# Minibinder variants against a Deinococcus repair endonuclease

The target is the very short patch repair endonuclease from Deinococcus.

Target sequence: MPDRLTKEQRSALMGRVRQKDTAPELALRSALHRRGLRFRKNVRGLPGSPDVVFPGAKVAVFVDGDFWHGRDFAAWSAKLQPFWKAKIERNIERDRGNVADLEALGWQVLRVWEKDVKKRLPDVVEEVASLVSARRAGRRVRAGAGLDVQATVRLG

Starting binder sequence: LEHNDEPLTDPDDLIVELVRVIVAMRNGDVTDETKKYLINVMVQGMKMLASMEIPDPDLQEAIEIGFRVLEENGLVPEFMDENAKSQ

Modelled complex:
């Protein structure tokens, strides 16, 4: 049974294909930094492990891949084999649960699409900055102010 | 790219094969044949994950990377076209 991979061999294989951060995640974080916003990345211990976190404001941001997280899923889901449809439905439901858990902990959550980060980065940055500013001022802020921010797009 | 015609029955074998195909696609082997093969190996991996009490995290990650590679190459999931009017 010498064909099984050691832990080290597995790590090396996965290292060949891992991208440490996606290009949209890097672009968003770079733009937020340039905007003067301080954040932490990839915070473990919060529901769903948000990509960007503002601890003082209690704002959590996820950068979602359009396919895996089901952007416009109703429009194209009927073309999927049942196996793939069910997988993405579970991902969408998990995302909803993570948002609910974070909100129960007092966090404001923004979920943004990778394509929106690529195409409309300044708008995404301003939505994040506005939310962080409002939270630091102690105001309650309604999620979903921007149409390009999916903030679970009110789960319509 | 050489295709393995036998079902893969071990998570390690699935990970090796997923990595091999992903690397090939990133190096330019983006033919329809290679995309269909990646989808096939990913389906095998997803079925194996579903049978596990504790899902193998590396296998899960390799499958997710496979989806991104297919998406990056402008691919609408190819398996959908063969089934045409599925509900």
């Amino acid at each position: 049974m010498p064909d099984r991979l050691t832990k080290e061999q597995r790590s090396a294989l996965m290292g060949r294909v891992r991208q440490k951060d996606t290009a949209p995640e890097l672009a968003l974080r770079s733009a937020l930094h340039r905007r003067g916003l301080r954040f932490r990345k990839n915070v473990r211990g919060l529901p769903g492990s948000p990509d960007v976190v503002f601890p003082g404001a209690k704002v959590a941001v996820f950068v979602d891949g359009d396919f895996w997280h089901g952007r416009d899923f109703a429009a194209w889901s009927a073309k999927l084999q049942p196996f793939w449809k069910a997988k993405i439905e579970r991902n969408i439901e998990r995302d909803r649960g993570n948002v609910a858990d974070l909100e129960a902990l007092g966090w404001q959550v923004l979920r943004v699409w990778e394509k929106d980060v690529k195409k409309r980065l300044p708008d995404v940055v301003e939505e994040v900055a506005s939310l962080v500013s409002a939270r630091r001022a102690g105001r309650r802020v309604r999620a979903g102010a921007g149409l390009d921010v999916q903030a679970t797009v009110r789960l319509g | 790219l050489e295709h393995n015609d036998e079902p893969l029955t071990d998570p390690d074998d699935l990970i090796v094969e997923l990595v091999r195909v992903i690397v090939a696609m990133r190096n330019g082997d983006v033919t329809d044949e290679t995309k269909k093969y990646l989808i096939n190996v990913m389906v095998q991996g997803m079925k194996m994950l579903a049978s596990m009490e504790i899902p193998d995290p590396d296998l899960q990650e390799a499958i997710e990377i496979g989806f991104r590679v297919l998406e990056e190459n402008g691919l609408v999931p190819e398996f959908m076209d063969e089934n045409a009017k599925s509900q």

All structures and effects on binding are computational predictions, not measurements.

## 1. Val16 to Asn, Phe79 to Arg

Changing binder Val16 to Asn and Phe79 to Arg puts the mutant behind the starting design in the prediction. Asn16 rests against target Leu13, which valine only grazed, but Arg79 finds no stable partner where phenylalanine lay against target Trp84. The binder also shifts. The lost aromatic packing is a plausible cost, though neither change is isolated.

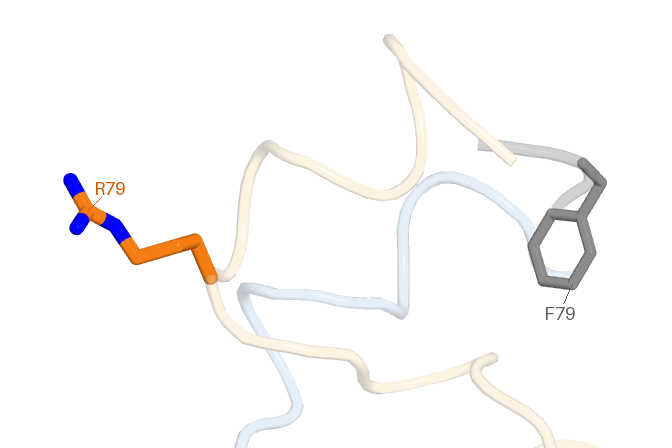
Phe79 to Arg, with the old binder overlaid on the new pose; close-ups show old side chains in gray, new ones in orange and target residues in blue, though none is near enough here. Dashes in these pictures mark polar contacts in a single prediction; a bond that most other predictions lack is treated as absent in the text.

## 2. Glu71 to Leu, Glu72 to Gln

With binder Glu71 to Leu and Glu72 to Gln, the mutant comes out behind in the prediction. Leu71 removes a negative charge beside target Asp66 and meets target Phe67, while position 72 remains peripheral. However, the binder's own Phe67 leaves target Trp68 and Trp84, which may outweigh any relief from repulsion.

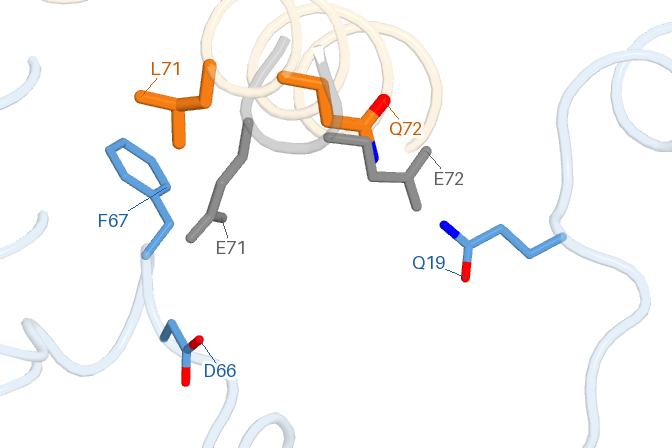
Glu71 to Leu and Glu72 to Gln, with target Gln19, Asp66 and Phe67.

## 3. Val16 to Asp, Ile65 to Tyr

Binder Val16 to Asp, paired with Ile65 to Tyr, falls far behind in the prediction. The mutant cannot be placed reliably, so its contacts are unknown. Val16 lay near target Leu5 and Leu13, and Ile65 against target Val17 and Arg18. A charge beside leucines and a bulky ring in place of isoleucine could each fit poorly.

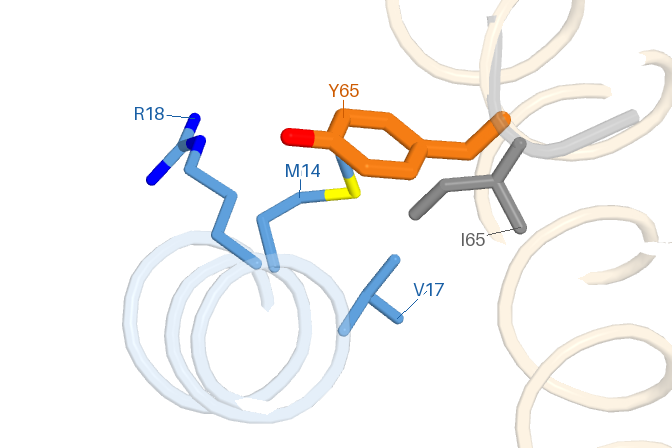
Ile65 to Tyr, with target Met14, Val17 and Arg18.

## 4. Ile65 to Thr, Phe79 to Arg

This mutant combines binder Ile65 to Thr with Phe79 to Arg and trails in the prediction, leaving the start as the running best. Its placement is also uncertain. Threonine offers less nonpolar surface to target Val17 and Arg18, and arginine removes the ring that met target Trp84, so either could contribute.

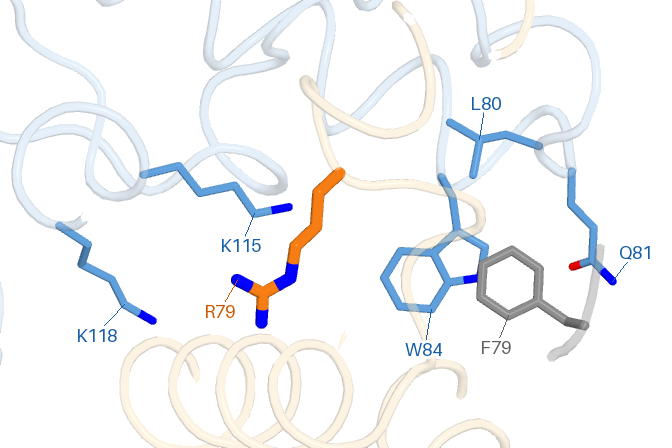
Phe79 to Arg, overlaid on the earlier design's pose, with target Leu80, Gln81, Trp84, Lys115 and Lys118.

## 5. Leu49 to Gln, Phe67 to Met

Changing binder Leu49 to Gln and Phe67 to Met brings the mutant out ahead in the prediction, making it the running best. Position 49 has no lasting target contact before or after. In helix 3, the old ring touched target Phe67, Trp68 and Trp84, whereas Met67 lies against target Trp68 and Lys87 and makes a backbone hydrogen bond with Trp68. A flexible side chain may fit this surface better, although the gain belongs to the pair.

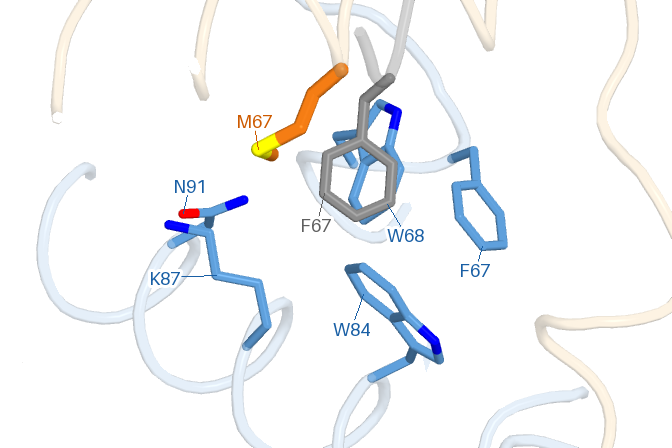
Binder Phe67 to Met, with target Phe67, Trp68, Trp84, Lys87 and Asn91.

## 6. Met42 to Ile, Gln60 to Glu

Binder Met42 to Ile and Gln60 to Glu together come out ahead in the prediction, and both are carried forward. Either side chain at 42 only brushes target Trp84. Glu60 turns a marginal contact with target Arg94 into a salt bridge, and binder Glu61 gains one with target Arg44. Better charge pairing is a likely explanation.

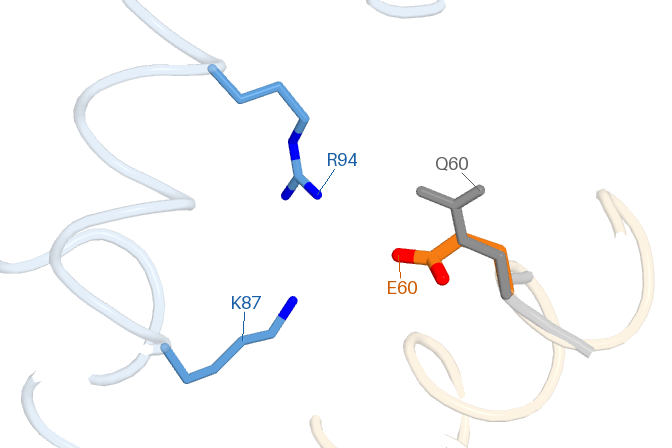
Gln60 to Glu, with target Lys87 and Arg94.

## 7. Val43 to Leu, Met48 to Leu

For binder Val43 to Leu with Met48 to Leu, both in helix 2, the prediction places the mutant behind the running best. Val43 touched target Phe83 and Trp84, but Leu43 keeps only Phe83, suggesting that the longer side chain fits less well. Position 48 stays out of the interface.

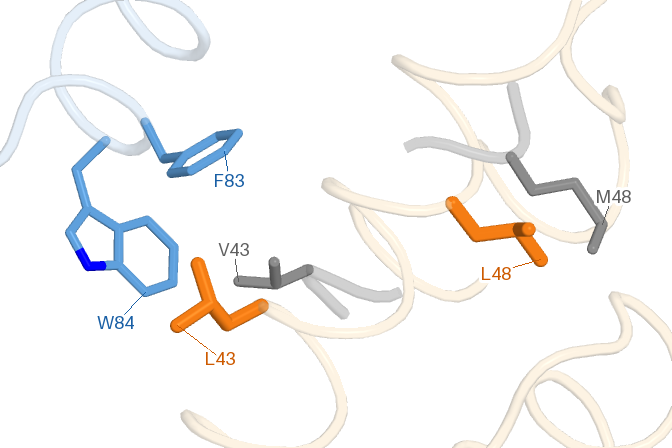
Val43 to Leu and Met48 to Leu, with target Phe83 and Trp84.

## 8. Asp56 to Gln, Met67 to Phe

A mutant carrying binder Asp56 to Gln and the reversion Met67 to Phe ends up behind in the prediction. Loop residue Asp56 formed a salt bridge with target Arg10, which neutral glutamine hardly reaches. Binder Phe67 adds packing with target Trp84 but lacks the backbone hydrogen bond to target Trp68. Either polar loss could matter.

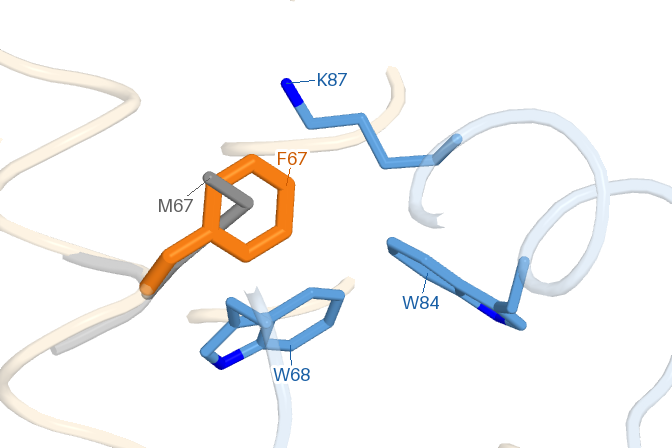
Met67 to Phe, with target Trp68, Trp84 and Lys87.

## 9. Val19 to Asn, Glu61 to Met

Binder Val19 to Asn and Glu61 to Met leave the design behind the running best in the prediction. In a shifted pose, Asn19 keeps valine's contacts with target Leu13 and Val17 and hydrogen bonds to target Arg16 and the Leu13 backbone. Met61 still touches target Met14 but forfeits the salt bridges to target Arg18 and Arg44. The new hydrogen bonds apparently do not compensate.

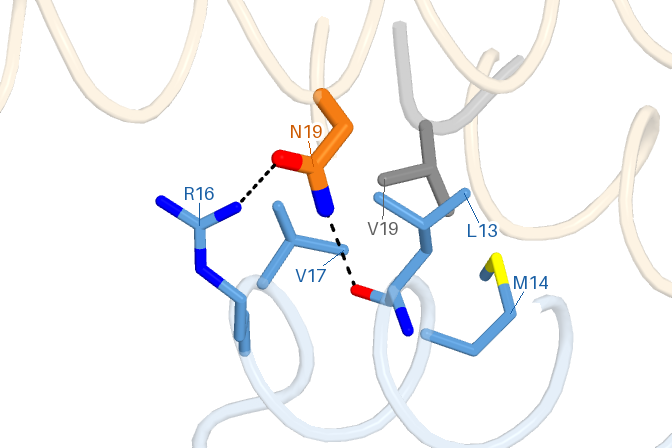
Val19 to Asn, with target Leu13, Met14, Arg16 and Val17.

## 10. Glu64 to Asp, Glu71 to Asp

With binder Glu64 to Asp and Glu71 to Asp, the mutant comes out behind in the prediction. Asp64 preserves the salt bridges to target Lys87 and Arg94. Asp71 loses packing against target Gly65, Phe67 and Trp68 and hydrogen bonds to the target backbone at Asp66 and Phe67, yet remains near negatively charged target Glu114. Since charge is conserved, reach probably matters.

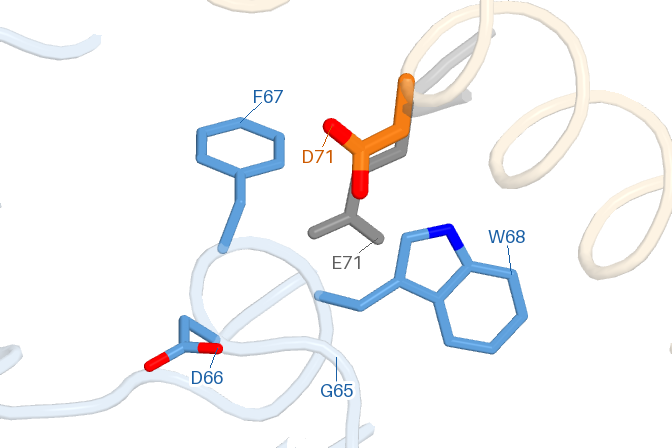
Glu71 to Asp, with target Gly65, Asp66, Phe67 and Trp68.

## 11. Asp58 to Met, Phe79 to Tyr

Pairing binder Asp58 to Met with Phe79 to Tyr gives a mutant that lags behind in the prediction. Met58 lies along target Arg10, Ser11 and Met14 but cannot reproduce aspartate's salt bridges to target Arg10 and Arg18. Tyr79 disengages, whereas phenylalanine nestled among target Phe67, Trp68 and Trp84. Both the missing charge and the added hydroxyl are plausible causes.

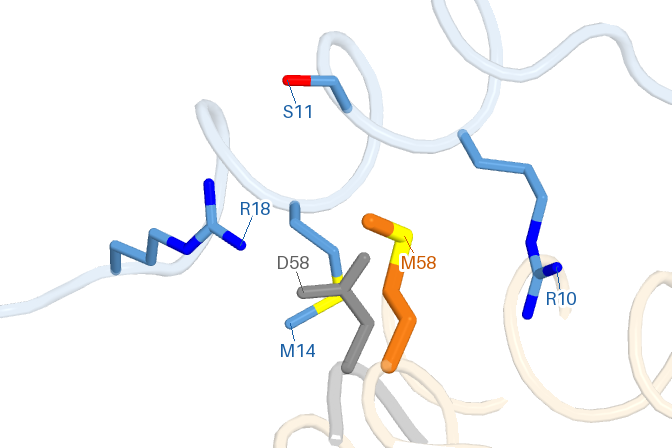
Asp58 to Met, with target Arg10, Ser11, Met14 and Arg18.

## 12. Asp12 to Ser, Met80 to Leu

Binder Asp12 to Ser with Met80 to Leu comes out about level in the prediction, and neither change is kept. Ser12 still touches target Leu5, but trades a hydrogen bond to its backbone and a salt bridge with target Arg10 for hydrogen bonds to target Asp3 and Arg10. As the pose shifts, position 80 moves from target Lys79 and Leu80 to Trp76, and binder Asp13 pairs with target Arg4. Gains and losses seem to cancel.

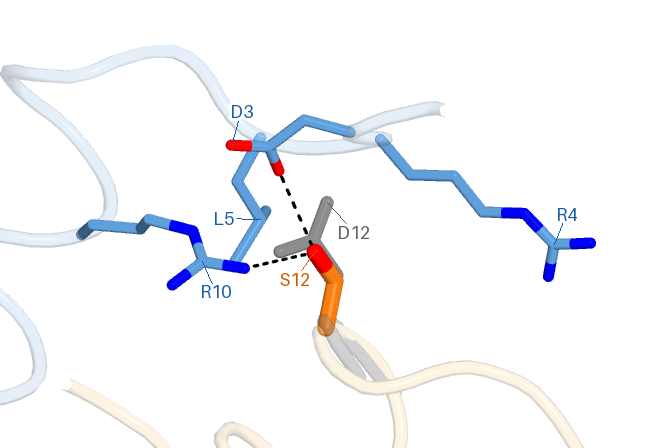
Asp12 to Ser, with the old binder overlaid on the new pose beside target Asp3, Arg4, Leu5 and Arg10.

## 13. Lys47 to Asn, Met48 to Leu

The mutant with binder Lys47 to Asn and Met48 to Leu moves ahead in the prediction and becomes the running best. Neither position engaged the target before, and Asn47 now merely skims target Gln81, so their own contacts do not explain the result. The binder resettles: its Val43 leaves target Phe83 and Trp84, its Gln49 meets target Phe83, its Val23 reaches target Arg16, and its Met46 gains a backbone hydrogen bond with target Trp84. The benefit may be indirect.

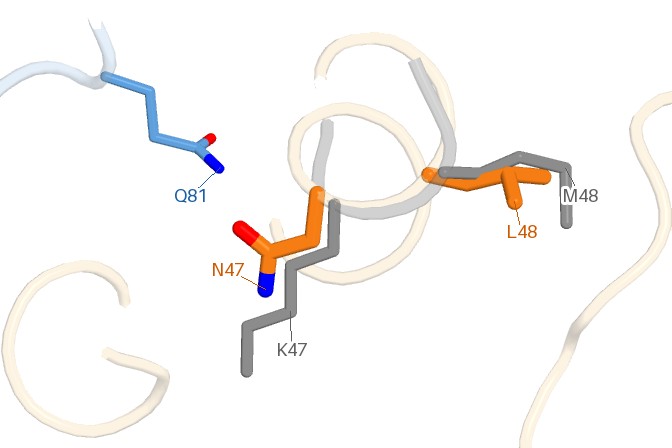
Lys47 to Asn and Met48 to Leu, with the old binder overlaid on the new pose beside target Gln81.

## 14. Glu60 to Leu, Glu71 to Lys

Changing binder Glu60 to Leu and Glu71 to Lys puts the mutant far behind in the prediction. Leu60 stays against target Trp84 and Lys87 but loses the salt bridge to that lysine and contact with target Phe83. Lys71 pairs with target Glu114 while giving up hydrogen bonds to the target backbone at Asp66 and Phe67. The glutamates' combined interactions appear to be worth more than the new charge pair.

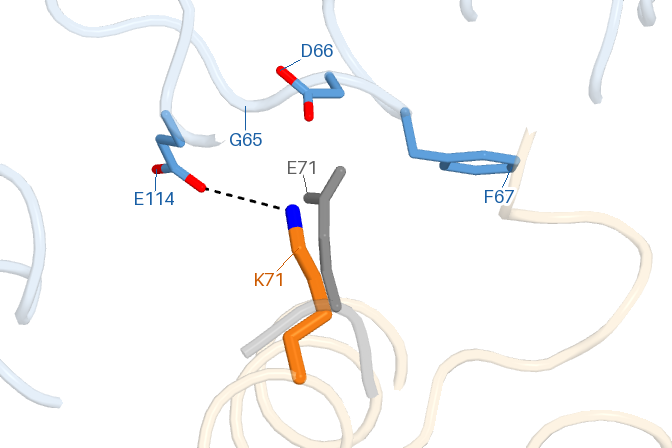
Glu71 to Lys, with target Gly65, Asp66, Phe67 and Glu114.

## 15. Arg26 to Met, Ile65 to Leu

In the prediction, binder Arg26 to Met with Ile65 to Leu comes out behind. Met26 touches target Val17 but cannot make arginine's hydrogen bonds to that residue's backbone and to target Gln19. Leu65 retains contact with target Val17 and Arg18, which points toward position 26 without excluding an effect of leucine's shape.

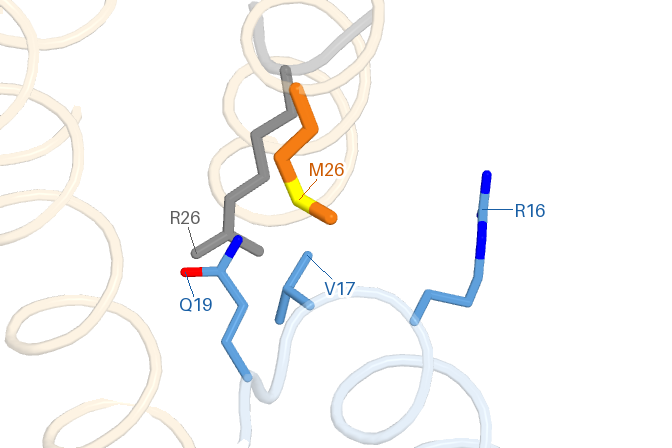
Arg26 to Met, with target Arg16, Val17 and Gln19.

## 16. Gln49 to Tyr, Arg68 to Gly

Binder Gln49 to Tyr and Arg68 to Gly together fall behind the running best in the prediction. Tyr49 meets target Phe83 and Trp84 as glutamine did, while binder Pro55 loses contact with Phe83. Arg68 only grazed target Trp68, so any cost of glycine may come from destabilizing helix 3.

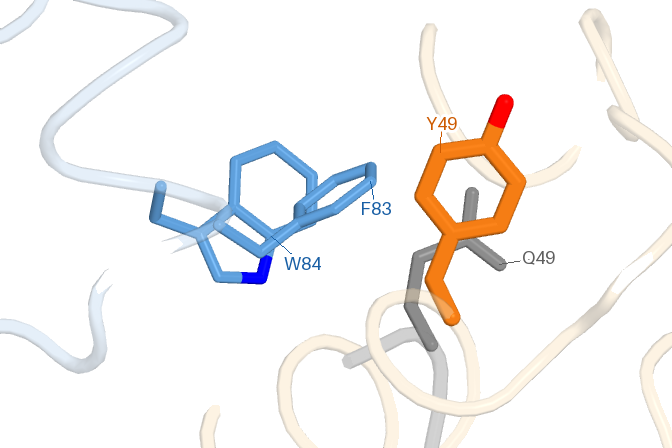
Gln49 to Tyr, with target Phe83 and Trp84.

## Final design and target preferences

Mutant 13 is the overall best and comes out far ahead of the start in the prediction, with a confidently modelled interface. It carries Met42 to Ile, Lys47 to Asn, Met48 to Leu, Leu49 to Gln, Gln60 to Glu and Phe67 to Met.

Final binder sequence: LEHNDEPLTDPDDLIVELVRVIVAMRNGDVTDETKKYLINVIVQGMNLQASMEIPDPDLEEAIEIGMRVLEENGLVPEFMDENAKSQ

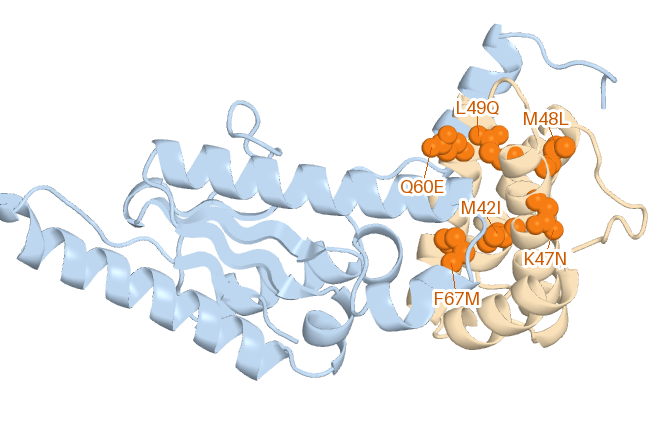
The final complex, with the target in pale blue, the binder in pale orange and side chains that differ from the start as orange spheres.

The predictions favor nonpolar packing bordered by acidic side chains. Binder Val19, Ile22, Ala62 and Ile65 cover the target stretch from Leu13 to Arg18. Around them, binder Asp12, Asp56 and Asp58 pair with target Arg10, binder Glu61 pairs with target Arg18, and binder Arg26 donates hydrogen bonds to target Val17 and Gln19. Position 12 appears to tolerate serine.

At the target's aromatic patch of Phe67, Trp68, Phe83 and Trp84, the favored binder presents flexible Met46, Gln49 and Met67 alongside Phe79. Its Glu60 and Glu64 pair with target Lys87, and its Glu71 reaches the target backbone despite nearby negative charges.

Because the changes come in pairs, single-position preferences remain inferences. The predictions argue against removing the acids at binder positions 56, 58, 60 and 61, shortening or replacing Glu71, and losing the hydrogen bonds of Arg26. They also disfavor more polar side chains at binder positions 16, 19, 65 and 79, and glycine at position 68 within helix 3.